The target was bacterial ribonuclease HI.

Target sequence: MKTEKPVREAVVFSDGASSGNPGPAGIGVVVIIGDKKIVLSEPIGNATNNVAEYSALIRGLETALKQRADAVNIRLDSELIVRQLNGVYRVKNEGLVPLYRKVCALLENFRSYNITHIPRTENSEADSLAKKAVQRVNR

Starting minibinder sequence: SEFVEASHDFFVYVSDGPPRGRRSAAFQARATALFARVRRVTERSGTPAERAFFRERVAPEFRYVMTH

Structure prediction before any mutation:
């Protein structure tokens, strides 16, 4: 019987921001893995808030995989998206379905994952990064 | 379930928000109506878990979107 190897865990905080619905949008991502902290602040063009939040999560998961995470702990302040990903709410919006499917496909690459709702006060860095990305577009 | 549908409709609406922010009269009226529906369903037929979710997640979100 083989001894189990240590699990390489990432923690992903992500948030989206939009200056309209839709409007100029941006994403904020913080990935913590090992002794590294990786931050992303990127514009994504015109989007709704929910599209921006899914896009931020996708970038966070891609970053975690690039860093060779075996497991990911996902922390979001969107109750809608948490409940969609945990299977409580059906994804009905045509614009969100492809993004939802992309997240599900990315999650298949991890040995395990956990999706947790956190209060906005606990997601302030991701929120700030997303808003900074929007501000760069709206000069 | 009725709770799931009501809470879903509430979160869909408030999560995207209106084009000009949360303070518009139209946004506030619609968010209030959706919140009231979740409350009624919770009072009528909410399980203990659904009543806790209403208290801990739905009501605080409503207060947030109505004040920010």
């Amino acid at each position: 019987m083989k001894t189990e190897k240590p699990v390489r865990e990432a923690v992903v905080f992500s948030d989206g921001a939009s200056s309209g619905n839709p409007g100029p949008a941006g994403i904020g991502v913080v990935v913590i893995i090992g002794d590294k902290k990786i931050v992303l602040s990127e514009p994504i063009g015109n989007a709704t808030n929910n599209v921006a939040e899914y896009s931020a999560l996708i970038r966070g998961l891609e970053t975690a995989l690039k860093q060779r995470a075996d497991a990911v702990n996902i922390r979001l302040d969107s109750e809608l998206i948490v409940r969609q990903l945990n299977g409580v709410y059906r994804v009905k919006n045509e614009g969100l379905v492809p993004l939802y499917r992309k997240v599900c496909a990315l999650l298949e690459n991890f040995r395990s994952y956990n999706i947790t709702h956190i209060p906005r006060t606990e997601n302030s860095e991701a929120d700030s990064l997303a808003k900074k990305a929007v501000q760069r577009v709206n000069r | 379930s009725e709770f799931v549908e009501a809470s879903h409709d509430f979160f869909v609406y408030v999560s995207d928000g209106p084009p000009r922010g949360r303070r518009s009269a139209a946004f506030q009226a619609r968010a209030t109506a959706l919140f009231a529906r979740v409350r009624r369903v919770t009072e009528r037929s909410g399980t203990p878990a659904e009543r806790a979710f209403f208290r801990e997640r739905v009501a605080p979100e409503f207060r947030y979107v109505m004040t920010h």

All structures and outcomes described here were predicted by computer, and none was measured in a laboratory.

## Round 1: R57T

Introduced into the starting design, R57T produced a large loss in predicted binding. Arg57, on the binder's fourth helix, had lain against the target's Glu79 and His117 and formed a salt bridge with Glu79. Threonine still touched Glu79 but no longer reached His117, and it had no charge to pair with the glutamate. The position probably needed arginine's length and charge, and Arg57 was kept.

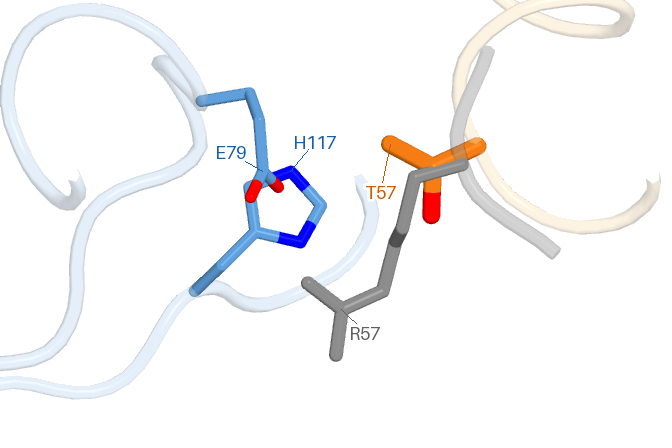
R57T beside target Glu79 and His117, with the old side chain in gray, the new one in orange and target residues in blue. Each close-up shows one of several predicted models, with close polar atoms joined by dashes; the discussion ignores those that don't recur across predictions.

## Round 2: D16Y

The modelled interaction of the D16Y variant was far weaker than that of the starting design. Asp16, at the end of the binder's first helix, had hydrogen-bonded to the backbone of target Asn49 and Asn50 and to the Asn50 side chain, while also contacting Thr48 and Asn21. A small carboxylate is well suited to accepting hydrogen bonds from backbone amides, a role that bulky tyrosine would struggle to fill. The variant could not be placed reliably on the target, so this explanation rests on the old contacts alone. Asp16 stayed.

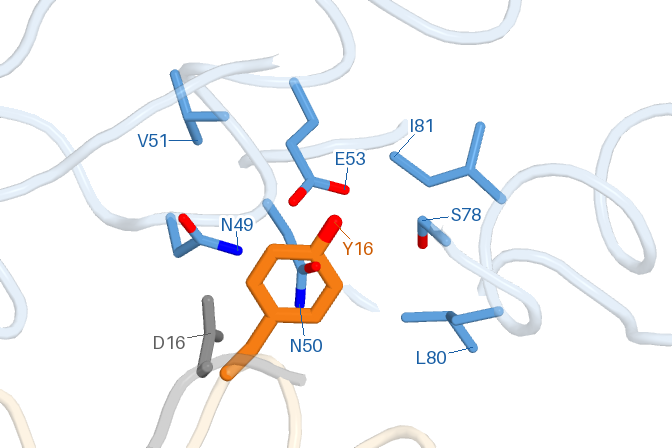
D16Y, with the variant laid onto the earlier design's pose, near target residues including Asn49, Asn50 and Leu80.

## Round 3: F53W

Compared with the starting design, the binder carrying F53W showed a loss of predicted affinity. Phe53, on the fourth helix, had rested against target Glu79 and Arg83, and tryptophan did the same. The larger ring may have fitted less comfortably, but the contacts did not explain the loss. The mutation was dropped.

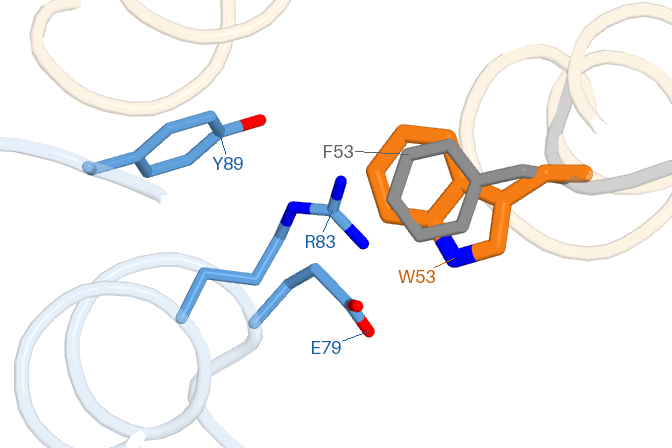
F53W with target Glu79, Arg83 and Tyr89.

## Round 4: R57Q

Placing R57Q in the starting design caused a large drop in computed binding. Glutamine stayed against target Glu79 and, unlike threonine, reached His117, to which it hydrogen-bonded. Both replacements gave up the salt bridge to Glu79, which suggested that the positive charge mattered more than reach alone. Arg57 was again retained.

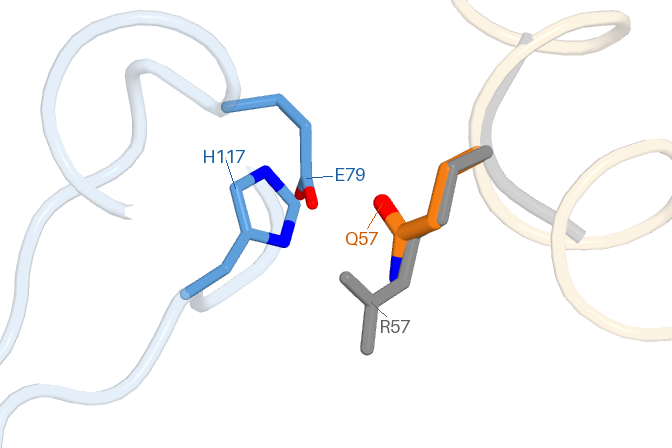
R57Q with target Glu79 and His117.

## Round 5: E61T

The E61T variant's predicted interaction lost a great deal of strength against the starting design. Glu61, one helical turn beyond Arg57, had formed a salt bridge with target Arg120, whereas the short, neutral threonine made no lasting contact with the target. The fourth helix thus appeared to rely on charge pairing here too, and Glu61 was kept.

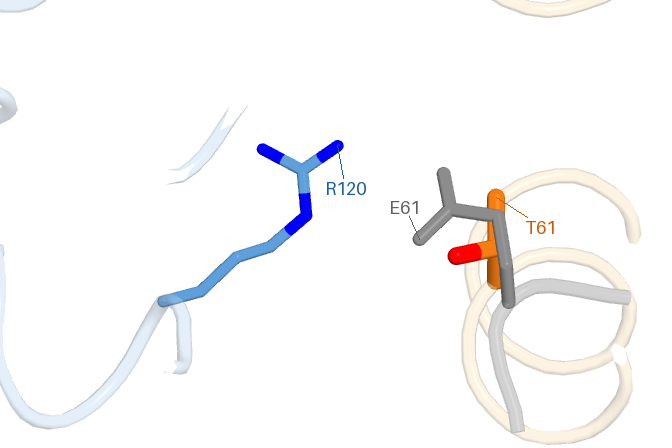
E61T with target Arg120.

## Round 6: F53Q

Relative to the starting design, the binder with F53Q showed a large loss of expected affinity. Glutamine hydrogen-bonded to target Arg83 but gave up the ring's packing against Glu79 and Arg83. Elsewhere, binder Phe11 came into contact with Arg83, and binder His8 left target Lys92 and gained a backbone hydrogen bond to Tyr89. Since tryptophan had cost less, a broad aromatic face seemed to suit this spot better than a flexible polar chain. Phe53 remained.

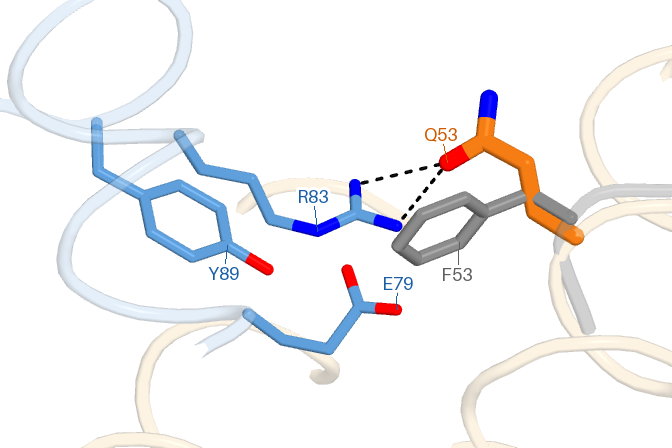
F53Q with target Glu79, Arg83 and Tyr89.

## Round 7: G17A

Introduced into the starting design, G17A produced a gain in predicted binding. Gly17, in the loop after the first helix, had made a backbone hydrogen bond to target Asn21. Alanine had no persistent target contact, and binder Asp16 also lost its backbone bond to Asn21, but binder Pro18 now settled against target Ser19 and Gly20.

Alanine allows fewer backbone conformations than glycine, so it may have helped indirectly, by holding the loop in a more favorable shape. This variant became the best design so far.

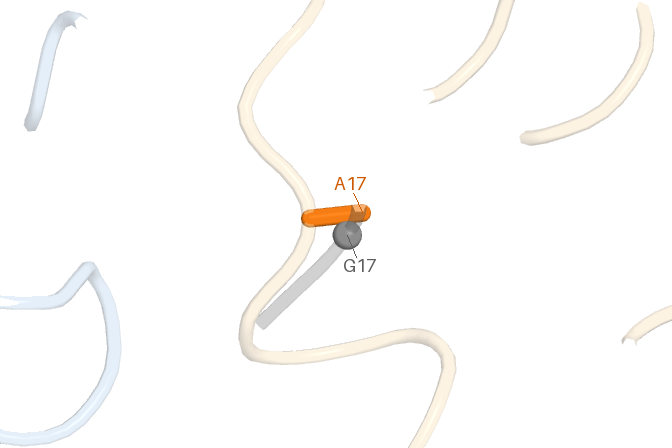
G17A, with no target residue close enough to be drawn.

## Round 8: S7T/P18S

The modelled interaction of the S7T/P18S variant gained strength over the best design so far. On the first helix, Thr7 preserved serine's hydrogen bond to target Tyr89. In the loop, the binder's new Ser18 lay against target Ser19 and Gly20, as proline had. The unchanged contacts offered no explanation, and neither mutation was tested alone, so neither could take the credit. Both were carried forward with G17A.

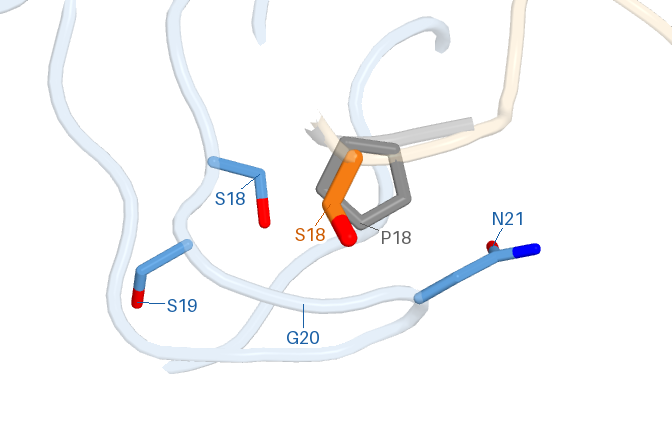
The binder's P18S mutation with target Ser18, Ser19, Gly20 and Asn21.

## Round 9: V4W

In comparison to the best design so far, the binder carrying V4W showed a large loss of predicted affinity. Val4, early in the first helix, had sat against target Tyr89, while tryptophan contacted Arg83 and Val88 instead. Binder Arg57 also ended up close to target Arg83. The lost tyrosine contact and repulsion between the arginines could both have contributed, and Val4 was kept.

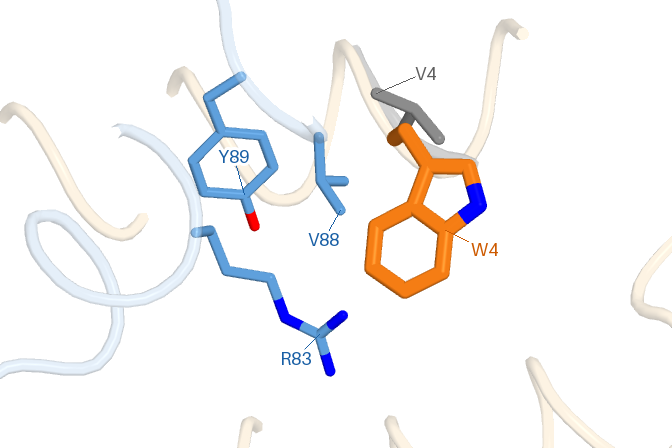
V4W with target Arg83, Val88 and Tyr89.

## Round 10: A36D

Added to the best design so far, A36D produced essentially no change in computed binding. Position 36 lay on the binder's third helix, where neither alanine nor aspartate engaged the target consistently. That probably explained why a new charge made so little difference. The mutation was not adopted.

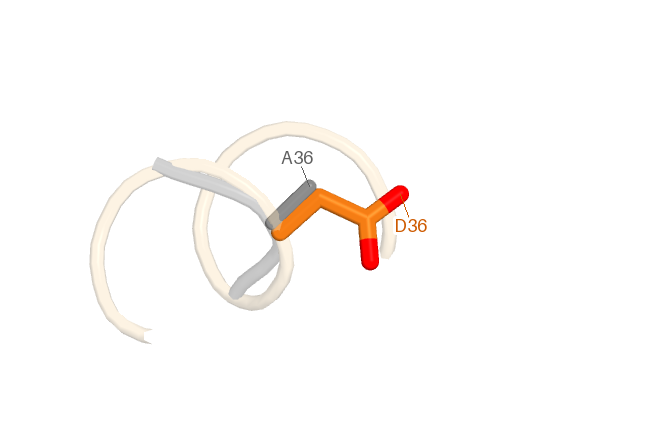
A36D, with no target residue near enough to be shown.

## Round 11: F11V

The F11V variant's predicted interaction was much weaker than that of the best design so far. Phe11, on the first helix, had nestled against target Glu79, Leu80 and Tyr89. Valine touched the same residues, but its small, branched side chain presumably covered less of this patch, and it is also less favorable in a helix. Phe11 stayed.

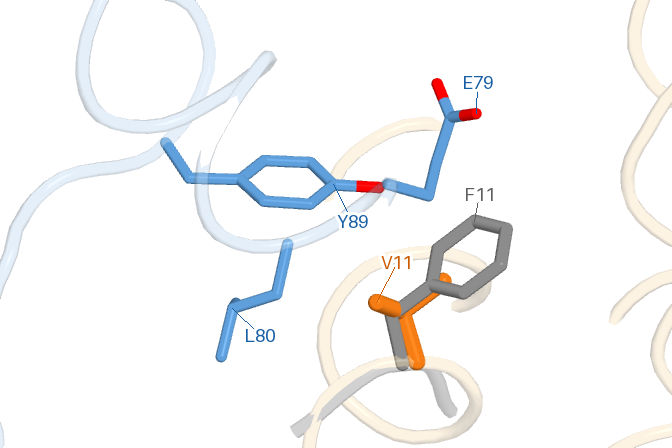
F11V with target Glu79, Leu80 and Tyr89.

## Round 12: S15N/P19R

Against the best design so far, the binder with S15N/P19R showed a steep fall in expected affinity. Ser15, on the first helix, had contacted target Leu80 and made a backbone hydrogen bond to Asn49. Pro19, on the second helix, had only grazed the target's Ser18. No dependable binding arrangement emerged for the variant, so its contacts were unknown and the loss could not be assigned to either mutation. Both were discarded.

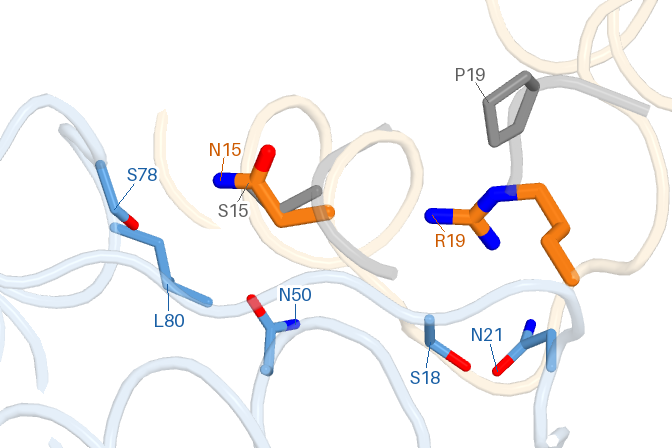
S15N/P19R, with the variant laid onto the earlier design's pose, near target Ser18, Asn21, Asn50, Ser78 and Leu80.

## Round 13: S15N/F53Y

Introduced into the best design so far, S15N/F53Y produced a loss in predicted binding. Asn15 kept the backbone bond to target Asn49 and added a hydrogen bond to Ser78, but no longer touched Leu80. Tyr53 preserved the ring's contacts with target Glu79 and Arg83 and hydrogen-bonded to Glu79.

Polar groups must shed water to pair at an interface, and these new bonds may not have repaid that cost. The effects of the two mutations could not be separated, and neither was kept.

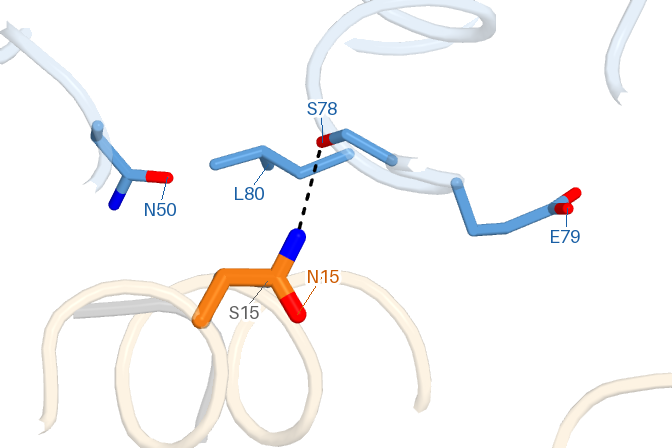
S15N with target Asn50, Ser78, Glu79 and Leu80.

## Round 14: V12E

The computed interaction of the V12E variant was stronger than that of the best design so far. Val12, on the first helix, had simply leaned on target Leu80. Glutamate kept that contact, hydrogen-bonded to Asn93 and made a backbone hydrogen bond to Asn50. Nearby, binder Ser15 traded its Leu80 contact for a hydrogen bond to Asn50, and binder Asp16 regained a bond to the Asn49 backbone seen in the starting design.

Glutamate's methylene groups could apparently stand in for valine while its tip reached a polar partner. V12E was carried forward.

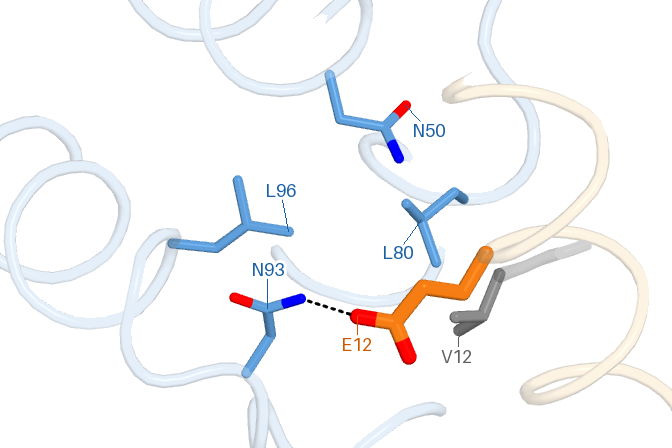
V12E with target Asn50, Leu80, Asn93 and Leu96.

## Round 15: F11N

Compared with the best design so far, the binder carrying F11N showed a loss of predicted affinity. Asparagine still touched target Glu79 and Leu80, but met Tyr89 through a hydrogen bond in place of ring packing. Binder His8 picked up a contact with target Lys92, while binder Arg57 stopped packing against Glu79. Together with F11V, this suggested that smaller side chains, whether polar or nonpolar, could not replace the ring's surface. Phe11 was retained.

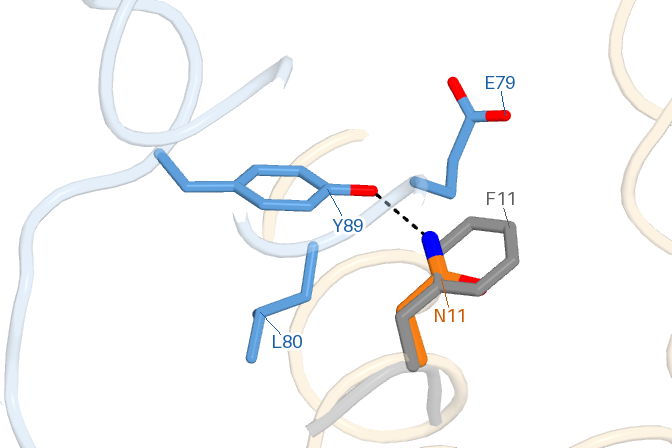
F11N with target Glu79, Leu80 and Tyr89.

## Round 16: Y64L

Placing Y64L in the best design so far reduced its modelled binding. Tyr64, on the fourth helix, had lain against target Arg120. Leucine did too, but binder Arg22 now sat close to that positive charge. An aromatic ring can interact with arginine's flat, charged end in a way that leucine cannot, so both the missing ring and the repulsion may have played a part. Tyr64 was kept.

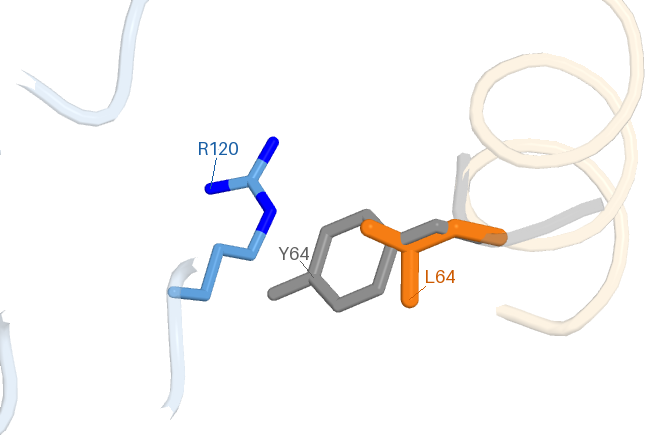
Y64L with target Arg120.

## The resulting design

The best design overall came from round 14 and carried S7T/V12E/G17A/P18S. It was predicted to bind far better than the starting design, and its interface was modelled with confidence.

Final sequence: SEFVEATHDFFEYVSDASPRGRRSAAFQARATALFARVRRVTERSGTPAERAFFRERVAPEFRYVMTH

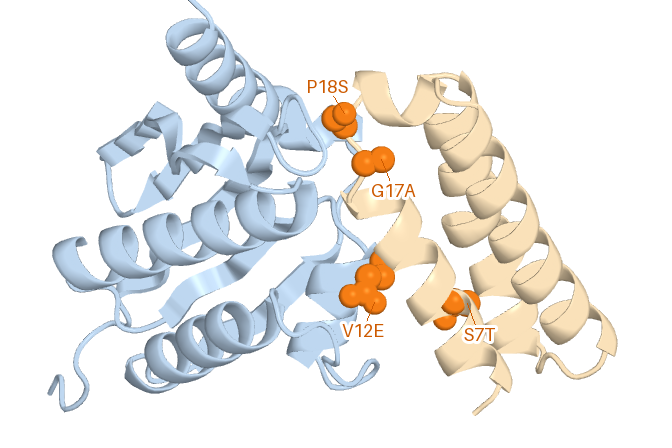
The whole final complex, with the target in pale blue, the binder in pale orange and the side chains that differ from the start as orange spheres.

## What this target wants from a binder

On the binder's first helix, the predictions favored Phe11 against target Glu79, Leu80 and Tyr89, with a compact Val4, a hydroxyl at position 7 and His8 also meeting Tyr89. Further along, they favored Glu12, a small Ser15 and Asp16, which together hydrogen-bonded to target Thr48, Asn49, Asn50 and Asn93. In the following loop, alanine was preferred to glycine at position 17, with binder Ser18 resting on target Ser19 and Gly20.

On the fourth helix, they favored complementary charges accompanied by aromatic rings: Arg57 and Phe53 at target Glu79, and Glu61 and Tyr64 at target Arg120.

The predictions argued against removing either salt bridge, giving up the rings at positions 11, 53 and 64, or putting bulkier rings at positions 4, 16 and 53. Variants that brought binder arginines near target Arg83 or Arg120 also fared worse. An added hydrogen bond was not enough by itself, and the favorable case at position 12 gained its bonds while keeping its own nonpolar contact.